# A nanobody against a muconolactone isomerase domain protein

The target is a muconolactone isomerase domain-containing protein from Portibacter. Its site is a largely acidic stretch of strands, bordered by loops and helical residues.

Target sequence: MEDNRQYMVEFDVYYQIDGEFESKIPSQRDAISRLFAQGKLLSYSLSKERTKLWGVFLVSSESELIQLIEKLPLTRFMDYDYNELLFHNGLSLIPTMSLN

Starting nanobody: QVQLVESGGGLVQAGGSLKVSCAASGRTSHIRNMAWFRQAPGKEREFVSGITPDGSTEYADSVKGRFTISRDNTKNTVSLQMDSLKPEDTAVYYCAAFRRHSRRPIPDRPPAYWGQGTQVTVSS

Modelled complex:
Amino acid sequence: MEDNRQYMVEFDVYYQIDGEFESKIPSQRDAISRLFAQGKLLSYSLSKERTKLWGVFLVSSESELIQLIEKLPLTRFMDYDYNELLFHNGLSLIPTMSLN
Amino acid sequence: QVQLVESGGGLVQAGGSLKVSCAASGRTSHIRNMAWFRQAPGKEREFVSGITPDGSTEYADSVKGRFTISRDNTKNTVSLQMDSLKPEDTAVYYCAAFRRHSRRPIPDRPPAYWGQGTQVTVSS
């Protein structure tokens, strides 16, 4: 109940040529799914060129934000900064597959 | 919201040593990587050295082996030990700080905060 601070995080992706980035994609997806399930991540977007990521995090402190980001498998291939948000509004979409 | 203040500049003879320091104050929780830049008269400001919060370092080729960057995260200071100084090292030395979190000592975006600079003059 103390998660009340929202941060917009912007990541720039810099790849390593040796394929190590790709090998960590499955574990990154798992970690991102866990953050969504915990309510710590509200949105997560990748640019079409795959060079930028944006995430909106809901956390208790700046310290927690950094800890969560630094645990992500792909953070080592990224630079990032963030801004605390006054608010974050988004359209909640219900997946159409839930209707069948 | 962050203020950077350099100290330790001065006049030194070629072959000598000098240490410049930079103290950060204000909202220092926003500071991640720190760096030194320099600007000689009539030239563009150039990177000298950078350091991550956990101590990884980078140096411009022109100063490698002669300069050593260090930081004290508890005092929010960064220092540059300059040995074997040459007349071409004469410049205003600027402390810089980044909000950008990067494992590279030189992040992909420019510094968010700059100091006023301290003059280093190396006489022949």
């Amino acid at each position: 109940m103390e998660d009340n601070r929202q941060y917009m995080v912007e990541f720039d992706v810099y790849y390593q040529i040796d394929g190590e980035f790709e090998s960590k994609i499955p574990s990154q997806r798992d970690a991102i799914s866990r953050l969504f399930a915990q309510g710590k991540l509200l949105s997560y977007s990748l640019s079409k060129e795959r060079t930028k990521l944006w995430g909106v995090f809901l956390v208790s402190s700046e310290s927690e934000l950094i800890q969560l980001i630094e645990k992500l498998p792909l953070t080592r291939f990224m630079d990032y900064d963030y801004n605390e948000l006054l608010f974050h509004n988004g359209l909640s979409l219900i997946p159409t597959m839930s209707l069948n | 919201q962050v203020q950077l203040v350099e100290s330790g500049g001065g006049l030194v003879q070629a072959g000598g040593s000098l240490k410049v320091s930079c103290a950060a104050s204000g909202r220092t929780s926003h500071i991640r990587n720190m760096a030194w830049f320099r600007q000689a008269p009539g030239k563009e400001r150039e990177f000298v050295s950078g350091i991550t919060p956990d101590g990884s370092t980078e140096y411009a080729d022109s100063v490698k082996g002669r300069f050593t960057i260090s930081r004290d995260n508890t005092k929010n200071t960064v220092s540059l030990q300059m040995d074997s100084l040459k007349p071409e090292d004469t410049a205003v030395y600027y402390c810089a700080a980044f909000r950008r979190h990067s494992r590279r000592p030189i992040p992909d975006r420019p510094p968010a905060y700059w100091g006023q600079g301290t003059q280093v003059t190396v006489s022949s």

Numbering runs sequentially along each chain and follows no antibody scheme. All structures and rankings are computed predictions, untested by experiment.

The starting binder, the initial running best, meets the site through CDR3, where its H101 forms a backbone hydrogen bond with target Y80.

## CDR3 along the acidic strands

The replacement S102->R changes a binder serine that hydrogen-bonds to target D79 and rests against it. The mutant ranks far worse and has no reliable pose. Arginine complements the aspartate's charge, but may be too long for this spot.

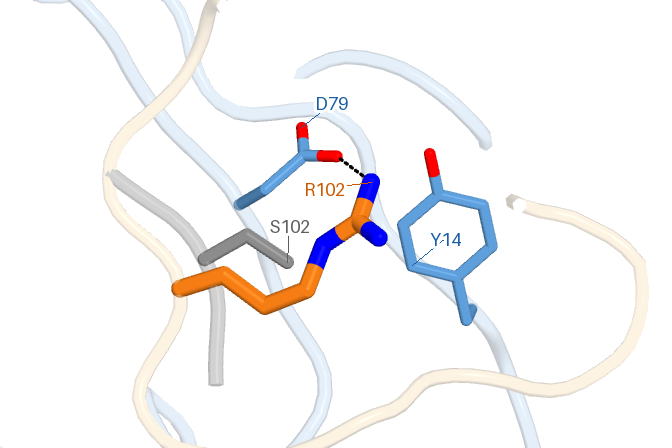
S102->R near target Y14 and D79, with the old side chain gray, the new one orange and target residues blue. Each close-up shows one of several predicted models, with close polar atoms joined by dashes; the text counts only contacts that most of the models share.

Binder R104 lies against target Y14 and forms a salt bridge with D79. With R104->Y, the design ranks far worse. Its placement is uncertain, plausibly because tyrosine cannot supply the charge pair.

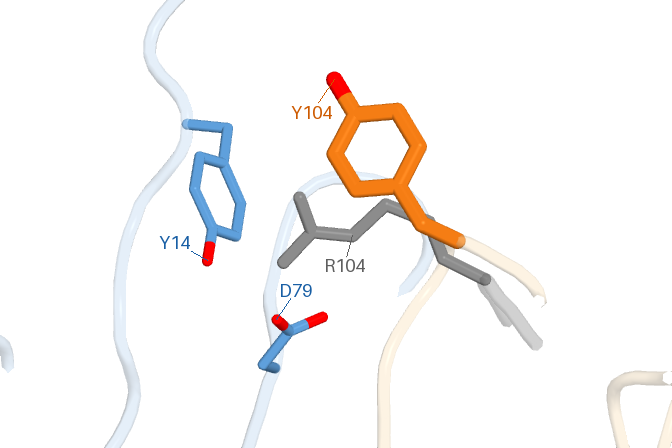
R104->Y beside target Y14 and D79.

R99->D reverses the charge of a binder residue that hydrogen-bonds to target N83 and the backbone of Y82. It ranks far worse, leaving no dependable pose. Aspartate lacks arginine's reach and hydrogen-bond donors, which likely costs those bonds.

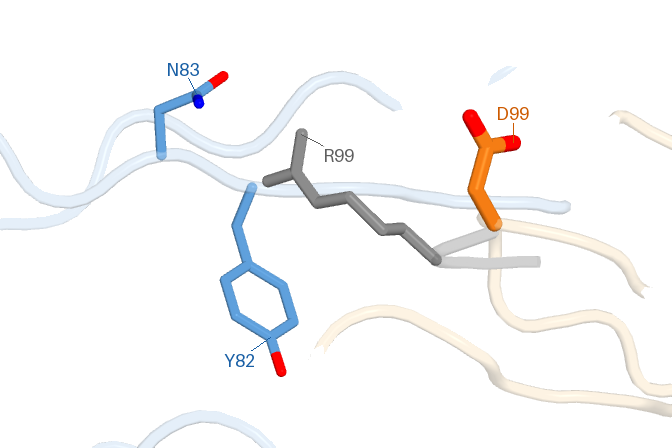
R99->D with target Y82 and N83.

Binder R109 forms salt bridges with target E10 and D12, close to the like-charged K52. The R109->L mutant ranks far worse. No clear pose emerges, suggesting that the bridges outweigh any repulsion from the lysine.

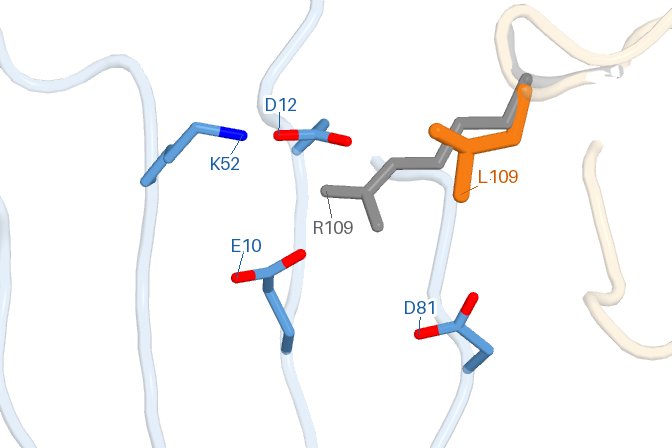
R109->L laid onto the earlier pose, with target E10, D12, K52 and D81.

R109->H puts a polar ring in place of the same bridging arginine. This too ranks far worse, with its position unresolved. Histidine is shorter and mostly neutral, so polarity alone seems insufficient for the target's acid pair.

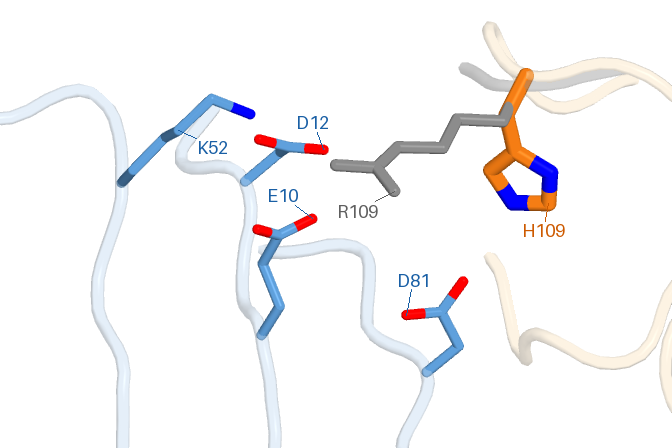
R109->H overlaid on the earlier pose, near target E10, D12, K52 and D81.

D108->A removes a binder acid that presses against the like-charged target D12 and D79, while its backbone hydrogen-bonds to D79. The result ranks far worse and cannot be placed reliably. Charge does not explain this; perhaps the aspartate helps shape the loop.

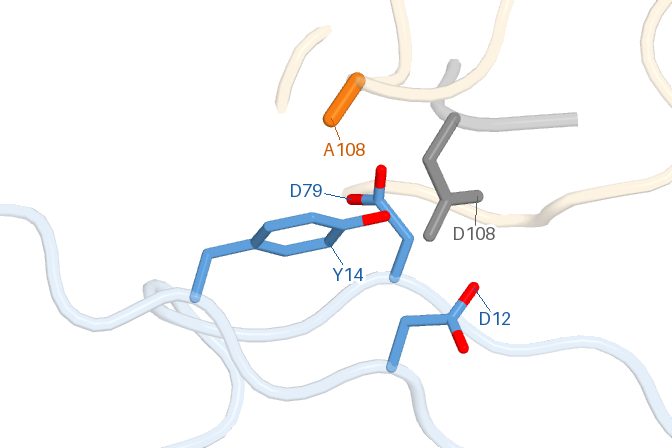
D108->A among target D12, Y14 and D79.

R104->F offers a plain aromatic ring where the binder's arginine touches target Y14 and pairs with D79. It ranks worse than the running best and lacks a trustworthy pose. As with tyrosine, a ring apparently cannot make up for the salt bridge.

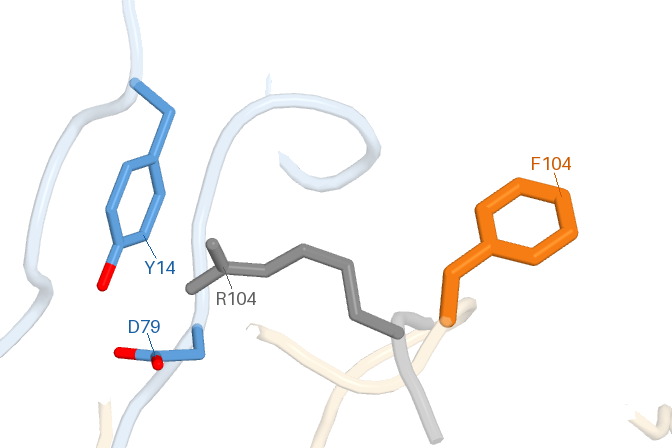
R104->F next to target Y14 and D79.

## CDR3 positions 100 to 103

Binder R100 lies across target D12, D79, Y80 and D81, with salt bridges to D12 and D81 and a hydrogen bond to the D79 backbone. R100->S ranks about the same and is not kept. Serine only grazes target Y80 and D81, but binder R99 gains a salt bridge to D81 and binder R109 settles against target E10. Binder D108 loses its close approach to the charge of target D12 and its packing on D79. Together, these shifts may offset the lost contacts.

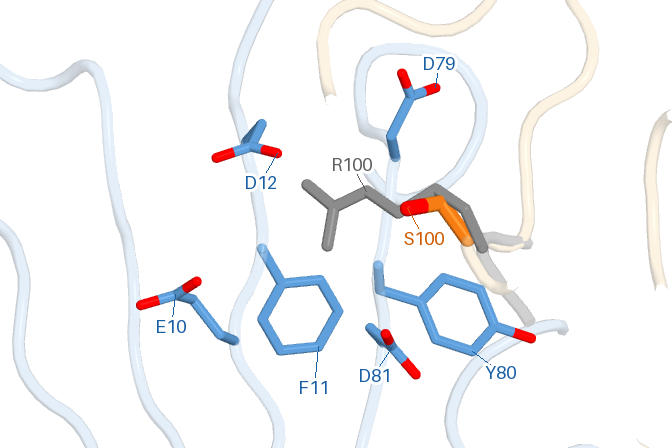
R100->S with target E10 to D12 and D79 to D81.

R103->H replaces a binder arginine that pairs with target E70 and leans on the like-charged R76. The mutant ranks worse. Its pose is uncertain, and losing the E70 salt bridge is a likely cause.

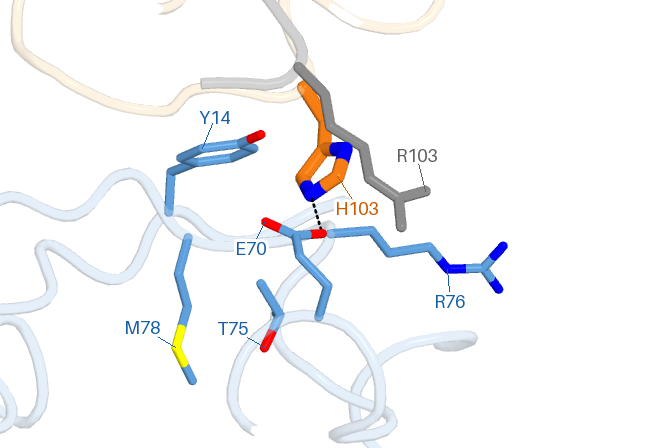
R103->H amid target residues including E70, R76 and M78.

S102->N exchanges the binder hydroxyl bonded to target D79 for a somewhat larger amide. This design ranks far worse, without a settled pose. Since asparagine can also donate hydrogen bonds, serine's size or geometry probably matters.

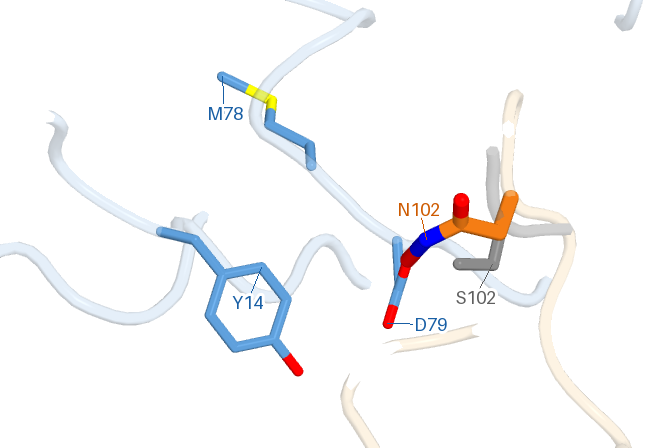
S102->N near target Y14, M78 and D79.

R100->Y puts an aromatic ring where the binder's arginine bridges target D12 and D81. It ranks far worse, and no reliable pose results. Serine gives up the same bridges at no evident cost, so the rigid ring may simply fit poorly.

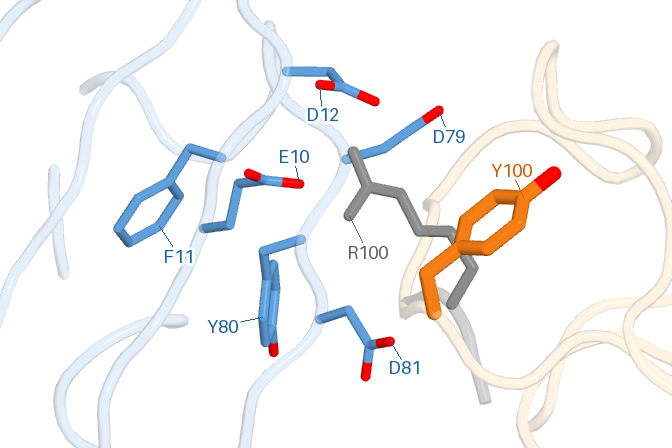
R100->Y with target E10 to D12 and D79 to D81.

## CDR1 and the start of CDR3

In CDR1, S29->T adds a methyl group to a binder serine that just brushes target E62. The mutant ranks worse and its placement is unclear. So faint a contact does not explain the loss.

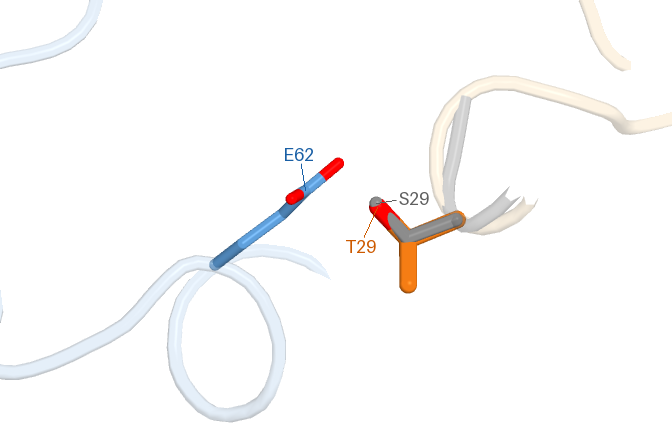
S29->T laid onto the earlier pose, beside target E62.

R99->Y trades the binder arginine bonded to target N83 and the Y82 backbone for a phenol. The design ranks far worse, with no dependable pose. Like aspartate, tyrosine probably cannot reproduce arginine's hydrogen bonds.

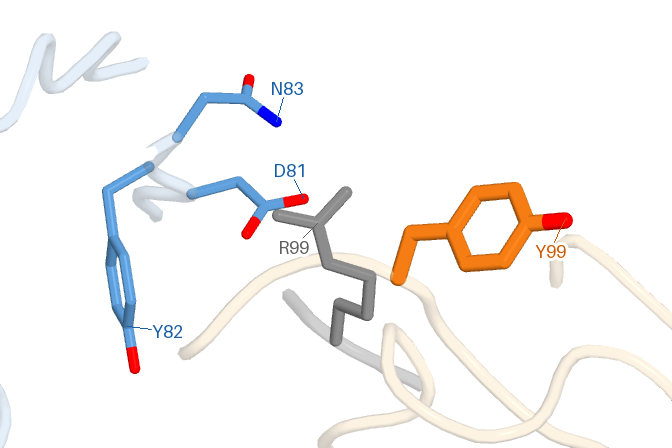
R99->Y alongside target D81, Y82 and N83.

S29->N places an amide at the binder's glancing contact with target E62. It ranks far worse, so the starting design remains the running best. The pose is again unresolved; both replacements here may disturb the shape of CDR1.

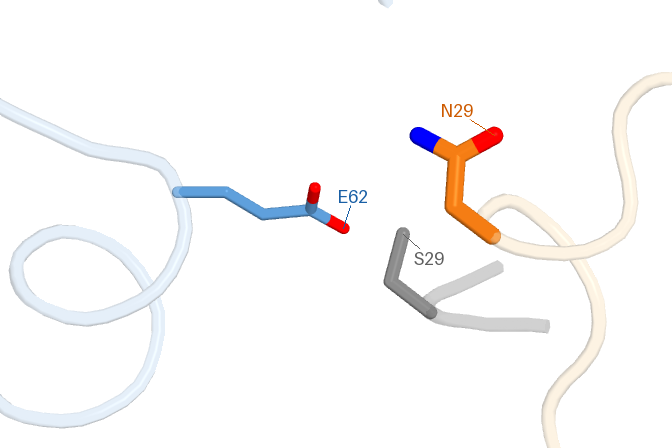
S29->N near target E62.

R100->I substitutes a branched hydrocarbon for the binder arginine spanning target D12 and D79 to D81. The mutant ranks far better and becomes the running best. Isoleucine nestles against target D79 and Y80, while binder R99 gains packing and a salt bridge with target D81. Binder D108 is no longer close to the charges of target D12 and D79, and loses its backbone bond to D79. Serine allows some similar shifts without a gain, so isoleucine's compact packing, perhaps with fuller relief of repulsion, likely makes the difference.

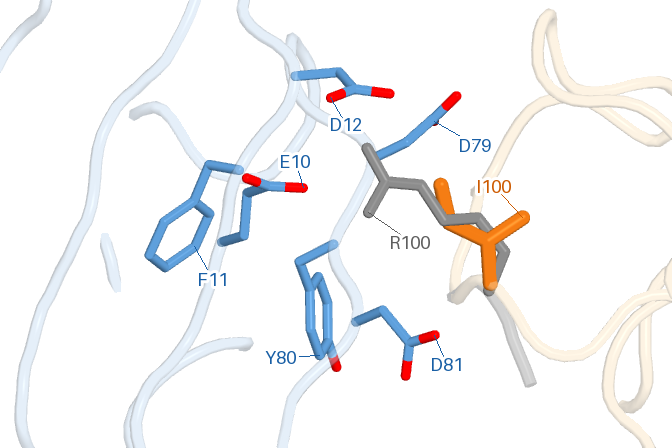
R100->I with target E10 to D12 and D79 to D81.

## Around target Y14 and D79

With I100 carried forward, binder D108 only skims target Y14 and D79. D108->I ranks worse than the running best. Isoleucine rests against target D12 and Y14 and makes a backbone hydrogen bond to D79, while binder R109 gains packing on D12. These added contacts do not explain the decline, though a loop-shaping role for aspartate would fit both this and the alanine result.

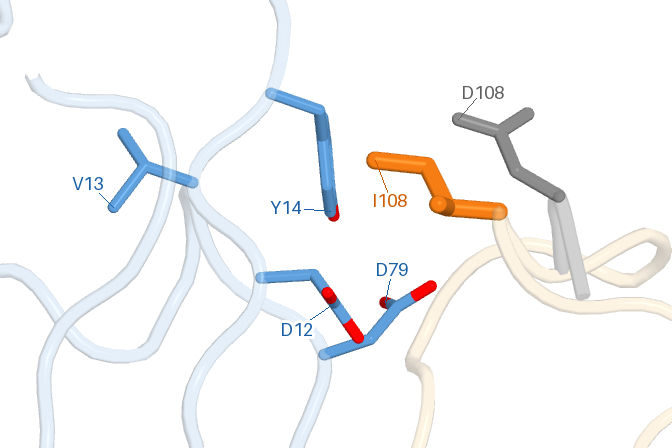
D108->I among target D12, V13, Y14 and D79.

P107->D changes a binder proline in light contact with target D79. The result ranks far worse and has no clear pose. It may suffer from a looser backbone, an added acid near D79, or both.

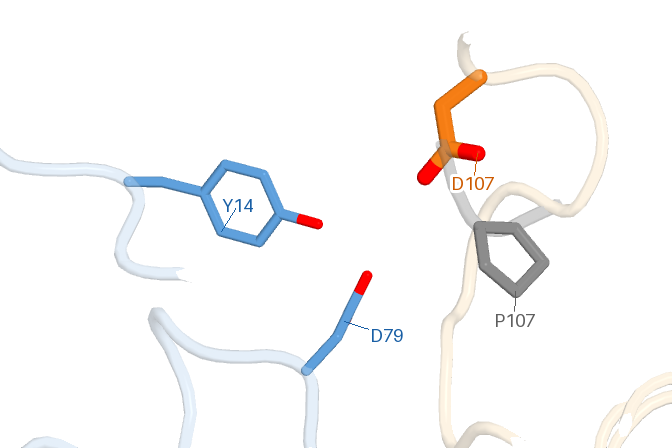
P107->D overlaid on the earlier pose, with target Y14 and D79.

S102->K brings a flexible positive side chain to the binder position hydrogen-bonded to target D79. This mutant ranks far worse and cannot be positioned with confidence. Together with arginine and asparagine, it suggests there is little room beyond a serine.

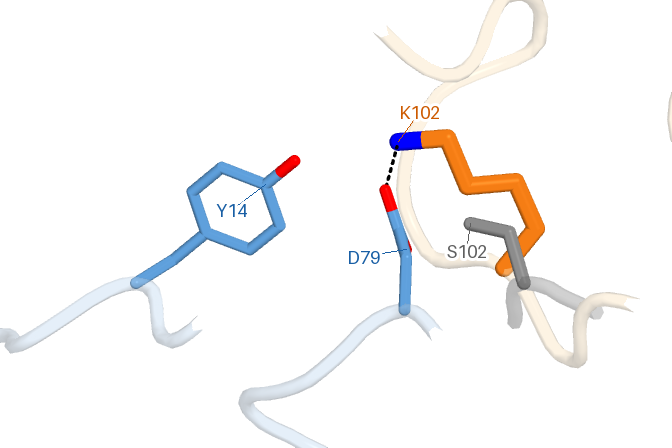
S102->K beside target Y14 and D79.

## The CDR1 edge

H30->R changes a binder histidine that has no steady contact with the target. The mutant ranks better and is kept. Arginine forms salt bridges with target E62 and D81, lies against Y82, and hydrogen-bonds to that tyrosine's backbone and side chain. Its length and charge probably let CDR1 engage acids that histidine leaves untouched.

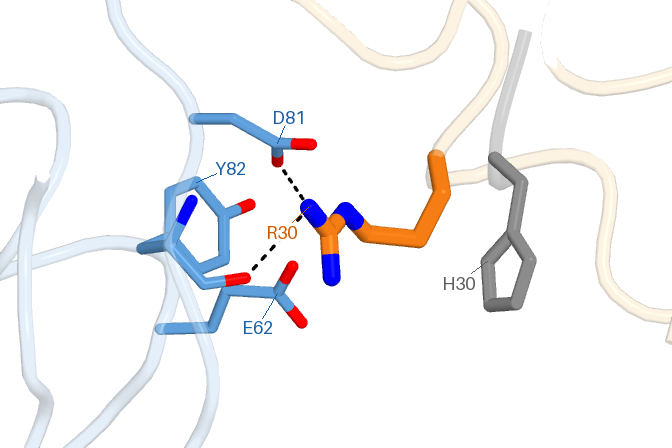
H30->R with target E62, D81 and Y82.

## The whole interface

The best design overall carries H30->R and R100->I. It ranks far better than the start, and its interface is predicted with confidence. In it, binder R104 and D108 both hydrogen-bond to target Y14 and rest against it.

Final nanobody: QVQLVESGGGLVQAGGSLKVSCAASGRTSRIRNMAWFRQAPGKEREFVSGITPDGSTEYADSVKGRFTISRDNTKNTVSLQMDSLKPEDTAVYYCAAFRIHSRRPIPDRPPAYWGQGTQVTVSS

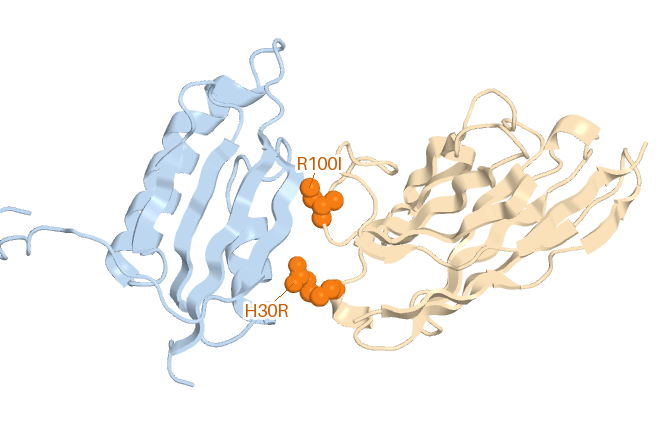
The final complex, with the target pale blue, the binder pale orange, and the side chains from H30->R and R100->I as orange spheres.

The predictions favor binder arginines that reach specific target acids: R30 to E62 and D81, R99 to D81, R103 to E70, R104 to D79, and R109 to E10 and D12. Binder H101 pairs with the target backbone at Y80 and touches I66 and Y82, though no replacement tests its importance.

Positive charge is not favored everywhere. Binder position 100 does best with a compact hydrophobic isoleucine, and position 102 with a small, hydrogen-bonding serine. The predictions also favor keeping binder S29, P107 and D108, even where their contacts look minor or unfavorable. They argue against enlarging positions 29 or 102, placing tyrosine at 100, or giving up the arginines at 99, 103, 104 and 109.